Student: The target is a LytR/AlgR family response regulator transcription factor from Hymenobacter.

Target sequence: MRVMPADILYIEGLKDYVKVRLPSQLRPLRAPISLRSMEGKLPAGKFMRIHRSYIVGLDHVAAVGRCKCAPKPRP

Starting nanobody, numbered sequentially: QVQLQESGGGLVQPGGSLRLSCAASGFSSSFSDERWYRQAPGEEREFVAFIFDLFGIINYADSVKGRFTISRDNGKNTLYLQMNSLKPEDTAVYFCVATYDYDGYSWGQGTQVTVSS

Modelled complex:
């Protein structure tokens, strides 16, 4: 199955494989490689390792000013 | 047990707006990816919107970009879909879903949205 990098929402790393999350399906794609190895295969500037176990697709990072502008009331 | 409950559907004219809600109970959904899917009669379910709030990532289907906004209120453990500029092709049952470990997921029961002139 061919996966376009822009379709990758995020990647979760487990000890001996990764889960690749896509919008088109709920079940992740699984690949028997490490998150470190996957990181080396991804297009530069399109992905960011944000945690020891997660890589996110930068195309999907929410724009500045979205949803954070409304103050919540506090009694 | 995880439960999701949608609300906010209804009948609206083209160009109108609706806001759907999905209340979660049984766990905090801020730690999972959450999505809206929709299904028209006789069609397969299709992706609408995605949020993983912990990491600040959001995605939309091309057909709804610029018209729909996904968000959540962590205090209420509730997922929202603000739908503006509605079109007849948006008519469907809308489902919220949260995905969990081991390819597990929980679906809501769905809420009907009908856009008709």
């Amino acid at each position: 199955m061919r996966v376009m990098p822009a379709d990758i929402l995020y990647i979760e790393g487990l000890k001996d494989y990764v889960k690749v999350r896509l919008p088109s399906q709920l079940r992740p794609l699984r690949a028997p490689i490490s998150l470190r190895s996957m990181e080396g295969k991804l297009p530069a500037g399109k992905f960011m390792r944000i945690h020891r176990s997660y890589i996110v697709g930068l195309d999907h990072v929410a724009a500045v000013g979205r949803c954070k502008c409304a103050p919540k009331p506090r009694p | 047990q995880v439960q999701l409950q949608e609300s906010g559907g209804g009948l609206v004219q083209p160009g109108g707006s609706l806001r759907l809600s999905c209340a979660a109970s049984g766990f905090s959904s801020s730690f999972s990816d959450e999505r809206w899917y929709r299904q028209a009669p006789g069609e397969e379910r299709e992706f609408v919107a995605f949020i993983f709030d912990l990491f600040g990532i959001i995605n939309y289907a091309d057909s709804v970009k610029g018209r729909f906004t996904i968000s959540r209120d962590n205090g209420k453990n509730t997922l929202y879909l603000q739908m503006n500029s509605l079109k007849p092709e948006d008519t469907a049952v809308y489902f919220c879903v949260a995905t969990y470990d081991y390819d597990g997921y929980s679906w809501g029961q769905g809420t009907q949205v009908t856009v008709s002139s």

Tutor: All structures and binding outcomes here are computed, not measured.

Student: Take I57K with V97A. The binder's Ile57 rests against target Tyr10, Val56 and His60, and its Val97 against Leu26. Which way does binding move?

Tutor: Downward: predicted binding deteriorates, and no reliable pose emerges. Putting a charge in a largely nonpolar patch and shrinking a hydrophobic contact could each be costly. The starting design remains the parent.

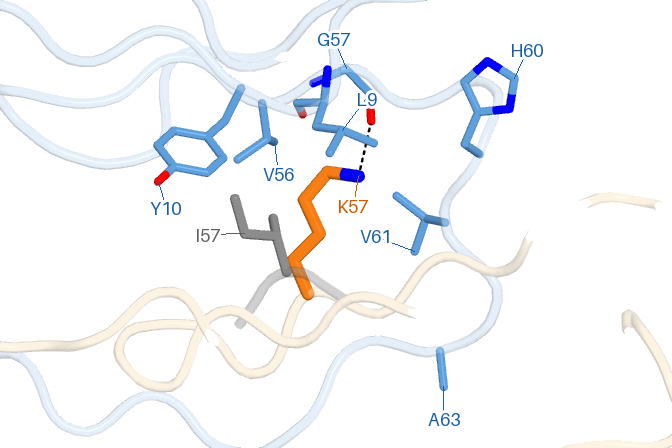
I57K near target Tyr10, Val56 and His60, with the old side chain gray, the new one orange and target residues blue. The close-ups each come from a single predicted structure, whose polar contacts are dashed; the text follows the consensus of the predictions, so the two can differ.

Student: Binder Asp33 hydrogen-bonds to target Tyr10, and Phe50 lies against Leu9 and Tyr10. Does D33S with F50W stick better?

Tutor: No, predicted binding is far worse, with no dependable pose. Serine may fall short of Tyr10, or tryptophan may not fit.

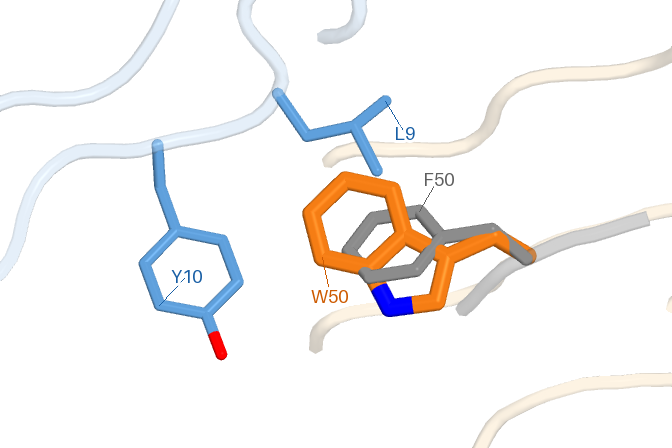
F50W laid onto the parent's pose, beside target Leu9 and Tyr10.

Student: Binder Ile58 touches target Ala62 and pairs backbones with His60, while Asp103 salt-bridges Arg30. With I58T and D103Q, is the hold any different?

Tutor: Not really; the predicted hold is as before, so the parent stays. Thr58 keeps the backbone bond, and Gln103 only grazes target Lys19. A new bridge from binder Asp33 to target Arg21 may offset the lost one.

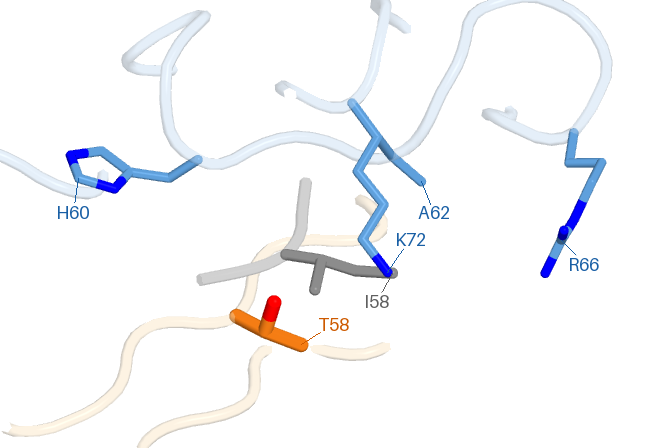
I58T near target His60 and Ala62.

Student: Would you expect F55G with I58V to help? Binder Phe55 covers target Ile50 and Tyr54, and Ile58 meets His60 and Ala62.

Tutor: No, predicted engagement seems unaffected, and neither change is kept. Gly55 just brushes target Ile50 and Val56, while Val58 touches Ala62 without the His60 bond. The contacts don't explain why these losses are tolerated.

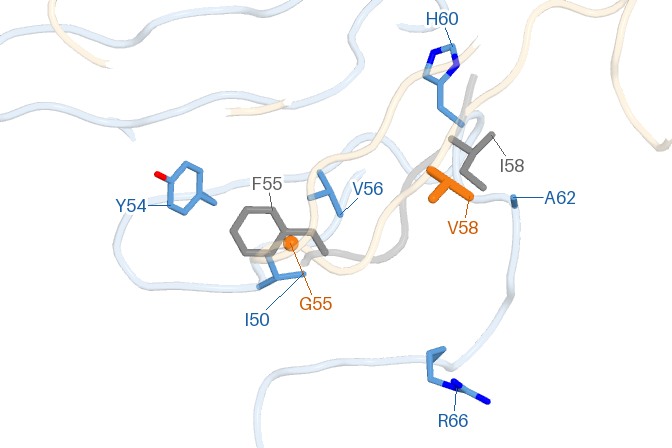
F55G and I58V near target Ile50, Tyr54, His60 and Ala62.

Student: Binder Leu54 and Asp101 have no steady target contacts. What follows from L54R with D101Y?

Tutor: Improvement, as predicted, making this mutant the parent. Arg54 skims target His51 and Tyr54, and Tyr101 forms a backbone hydrogen bond to Lys19. Binder Tyr37 and Phe47 also reach target Ser24. Either change might favor this seating.

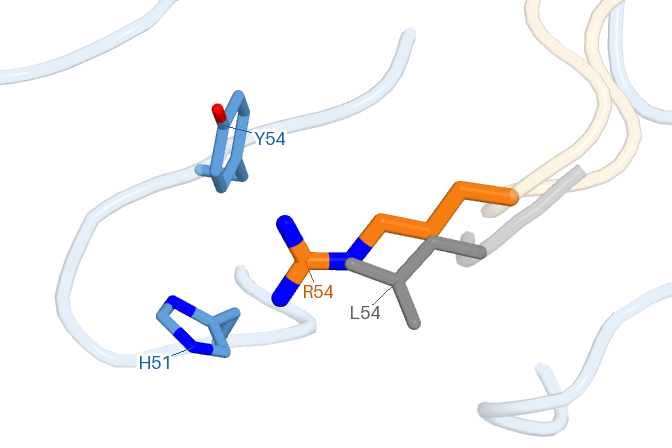
L54R near target His51 and Tyr54.

Student: Binder Asp103 now bridges target Lys19, Arg21 and Arg30 and touches Pro28; Tyr105 sits on Leu26. Which direction for D103Y with Y105W?

Tutor: Downward in the predictions, so the parent stands. Tyr103 leans on target Lys19, and Trp105 on Leu26 and Arg27. Added packing probably cannot replace the salt bridges.

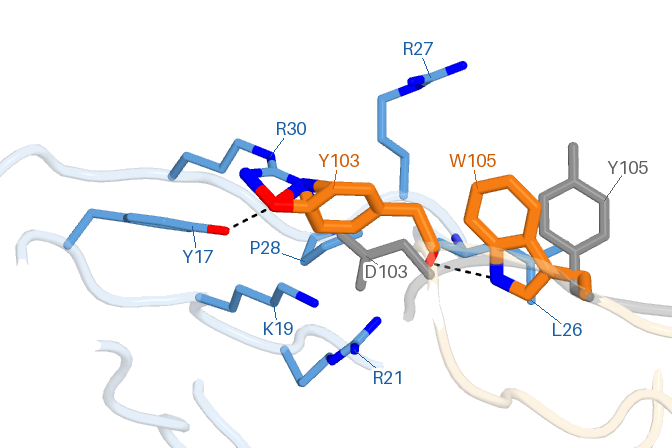
D103Y and Y105W near target Lys19, Arg21, Leu26, Arg27 and Arg30.

Student: Does I58V with T99A stick better? Binder Ile58 pairs backbones with target His60, and Thr99 lightly touches Arg21 and Leu26.

Tutor: No, modelled binding is worse. Val58 keeps the bond and touches target Ala62, but Ala99 loses contact, and binder Tyr37 leaves target Ser24 and Leu26. Valine was tolerated earlier, which casts suspicion on T99A without isolating it.

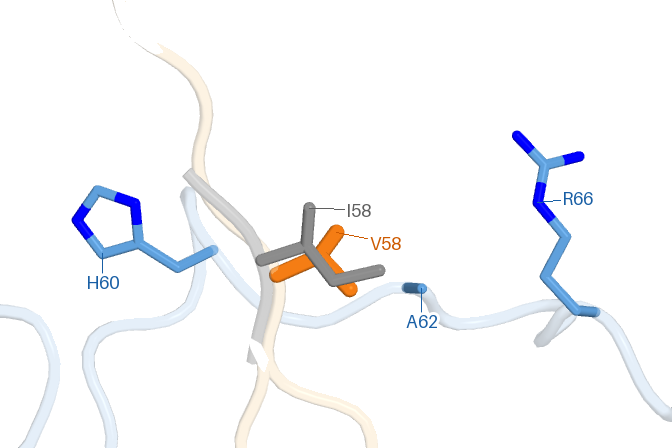
I58V near target His60 and Ala62.

Student: Binder Arg54 skims target His51 and Tyr54, and Tyr105 rests on Leu26. Do R54N and Y105W alter the hold?

Tutor: Yes, the mutant is predicted to lose hold. Asn54 grazes target Pro73 and Trp105 adds Arg27, but the binder's contacts with Ser24 disappear. That loss may matter, whichever change causes it.

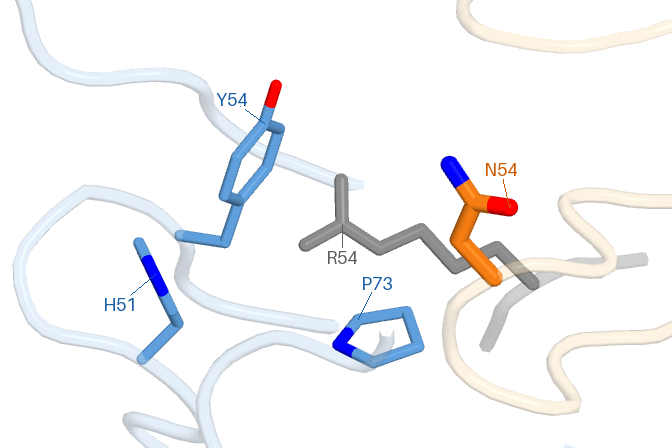
R54N near target His51, Tyr54 and Pro73.

Student: Should D33E with G56F help? Binder Asp33 hydrogen-bonds to target Tyr10, and Gly56 pairs backbones with Ala62.

Tutor: No, computed engagement is about the same, and the parent stays. Both bonds survive, Glu33 bridges target Arg21, and Phe56 reaches Pro71, Lys72 and Arg74. Binder Phe50 and Phe52 lose packing on target Tyr10 and Tyr54 respectively, perhaps cancelling the gains.

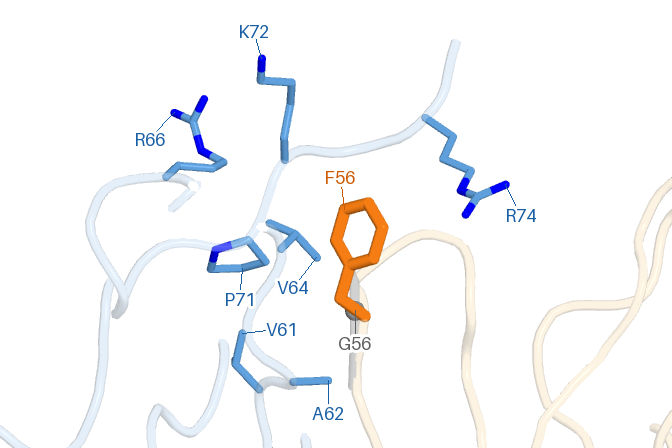
G56F near target Ala62, Pro71, Lys72 and Arg74.

Student: Binder Arg35 hydrogen-bonds to the backbone of target Leu22, Pro23 and Gln25 and touches Leu26; Asp103 holds the basic cluster. A verdict on R35I with D103Q?

Tutor: Decline, by prediction. Ile35 scarcely reaches target Arg21, and Gln103 has no steady partner. Isoleucine's side chain cannot donate hydrogen bonds and glutamine lacks charge, so two polar anchors probably fail together.

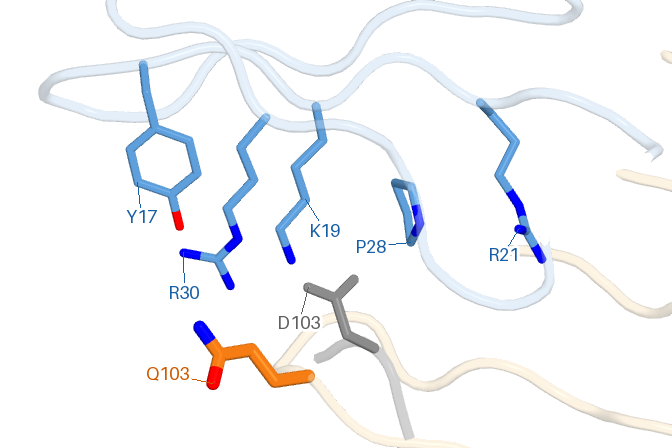
D103Q near target Lys19, Arg21 and Arg30.

Student: Which direction for R54L with F55W? Binder Arg54 brushes target His51 and Tyr54, and Phe55 covers Ile50 and Tyr54.

Tutor: Downward: predicted binding weakens. Trp55 adds target His51 and Pro71, but Leu54 makes no steady contact. Both mutants replacing Arg54 fare worse, hinting that it contributes, though each carries a second change.

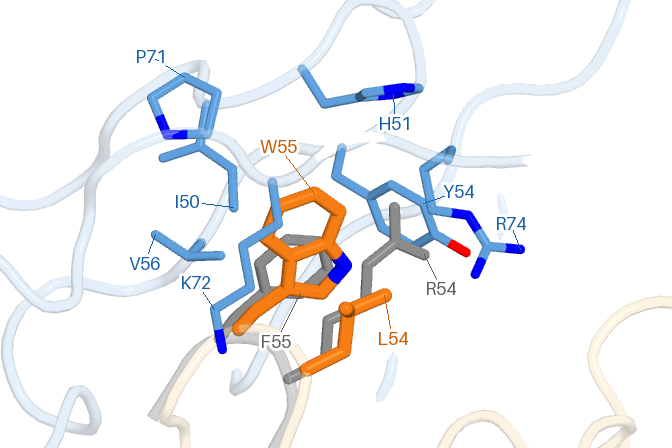
F55W and R54L near target Ile50, His51, Tyr54 and Pro71.

Student: Binder Phe50 sits on target Leu9 and Tyr10, and Asp103 bridges Lys19, Arg21 and Arg30. Does F50S with D103W stick better?

Tutor: No, predicted binding is far worse, and the binder shifts position. Ser50 hardly meets target Leu9, and Trp103 lies against Arg27. Losing both a hydrophobic anchor and the salt bridges is the likely cause.

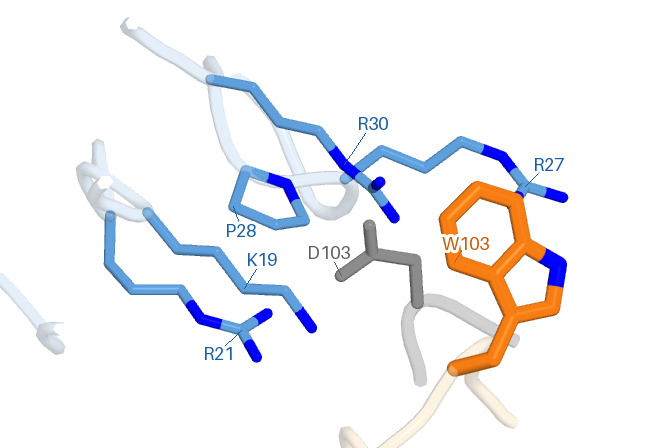
D103W near target Lys19, Arg21, Arg27 and Arg30.

Student: Binder Asp53 salt-bridges target Arg66, and Asp103 has its basic partners. Is the hold different with D53L and D103E?

Tutor: Yes, the modelled hold loosens. Leu53 loses contact, while Glu103 keeps target Lys19 and Arg30 but misses Arg21. The missing Arg66 bridge or glutamate's extra length could be responsible.

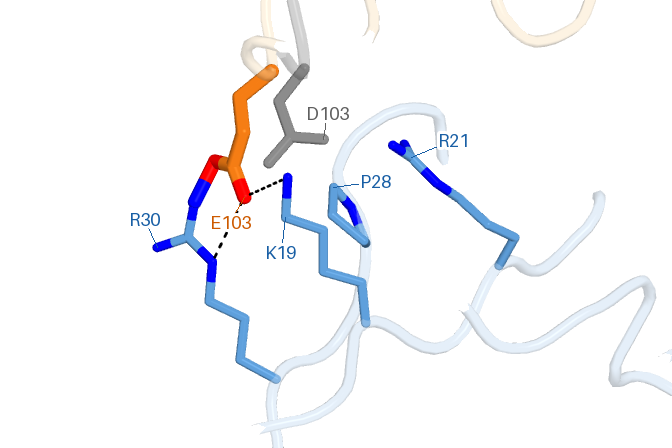
D103E near target Lys19, Arg21 and Arg30.

Student: Would D33H with I57V help? Binder Asp33 hydrogen-bonds to target Tyr10, and Ile57 contacts Leu9, Tyr10, Val56 and His60.

Tutor: Yes, it should help, by the predictions, and this becomes the parent. His33 keeps the bond and lies against target Tyr10 and Arg21. Val57 gives up only Tyr10. The ring may supply useful packing while valine still suits the nonpolar patch.

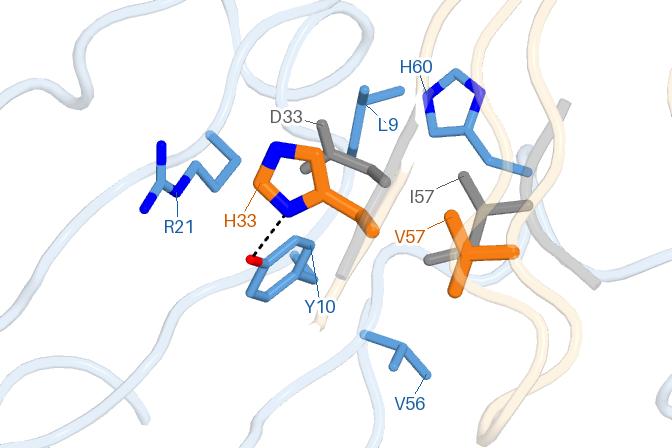
I57V and D33H near target Leu9, Tyr10, Arg21, Val56 and His60.

Student: Binder Phe50 contacts target Leu9 and Tyr10, and Val97 contacts Leu26. A verdict on F50Y with V97F?

Tutor: Decline, a large one in the predictions, with no trustworthy pose. An added hydroxyl or a bulky ring may crowd these sites. Every mutant replacing Phe50 fares far worse, suggesting a close fit, although none changes it alone.

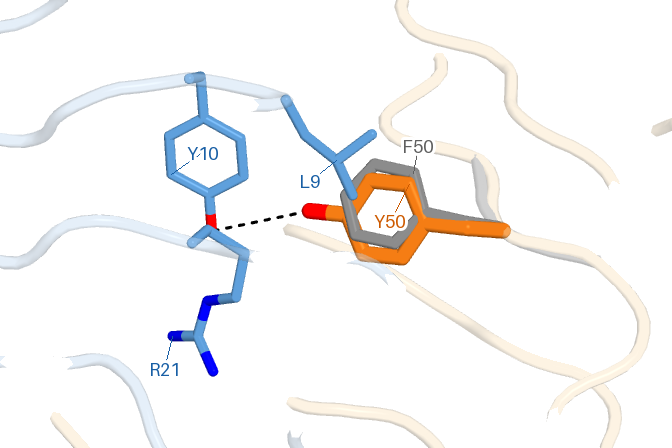
F50Y near target Leu9, Tyr10 and Arg21.

Student: Binder Tyr102 and Gly104 make no steady target contact. Which way does Y102D with G104D go?

Tutor: Upward: predicted binding improves, and both changes are kept. Neither aspartate has a steady partner, but binder Asp103 gains packing on target Pro28, and Tyr105 on Arg27. Extra negative charge may suit this basic region, or reshape the loop; the contacts don't settle it.

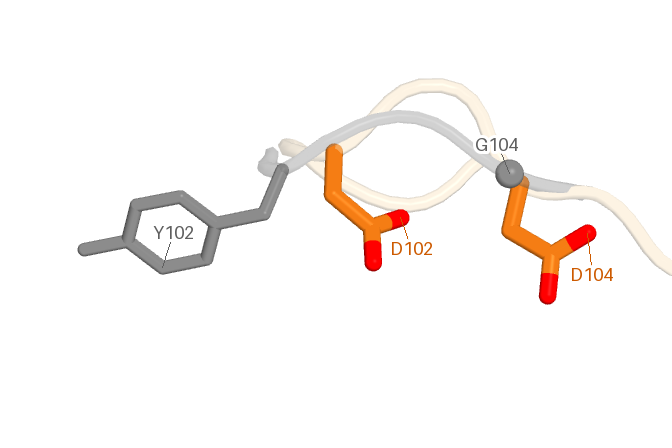
Y102D and G104D, with no target residue close enough to be drawn.

Student: Which design is best overall?

Tutor: That last mutant, predicted to bind far better than the start, with a confidently modelled interface. It carries D33H, L54R, I57V, D101Y, Y102D and G104D.

Final sequence: QVQLQESGGGLVQPGGSLRLSCAASGFSSSFSHERWYRQAPGEEREFVAFIFDRFGVINYADSVKGRFTISRDNGKNTLYLQMNSLKPEDTAVYFCVATYYDDDYSWGQGTQVTVSS

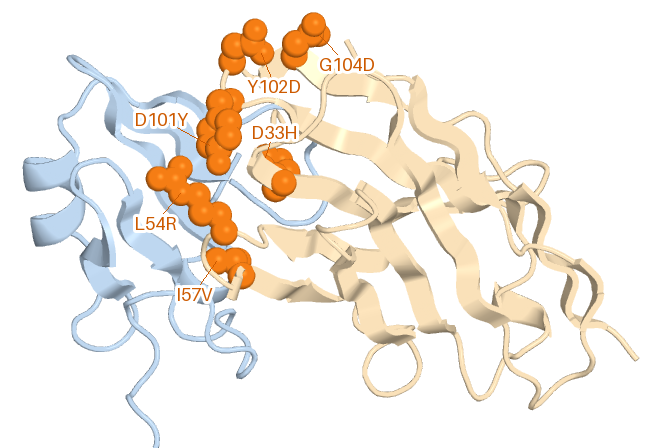
The final complex, with the target pale blue, the binder pale orange and side chains differing from the start as orange spheres.

Student: What does this target want from a binder?

Tutor: The predictions favor nonpolar packing around target Leu9, Tyr10 and Val56, supplied by binder Phe50, Phe52 and a modest aliphatic residue at 57, with His33 both bonding and packing. Binder positions 56 and 58 pair backbones with target Ala62 and His60 and tolerate some side-chain variety.

For the target's loop from Leu22 to Leu26, they favor hydrogen bonds from binder Arg35 and Tyr37, with Val97, Tyr105 and Trp107 around Leu26. The target's Lys19, Arg21 and Arg30 suit binder Asp103, with acidic neighbors. Binder Asp53, Arg54 and Tyr101 also look worth keeping.

The predictions argue against replacing binder Phe50, putting lysine at 57, resizing Val97, enlarging Tyr105, or removing Arg35 or a fully bridged Asp103. Because the changes come in pairs, advice on any single position remains an inference.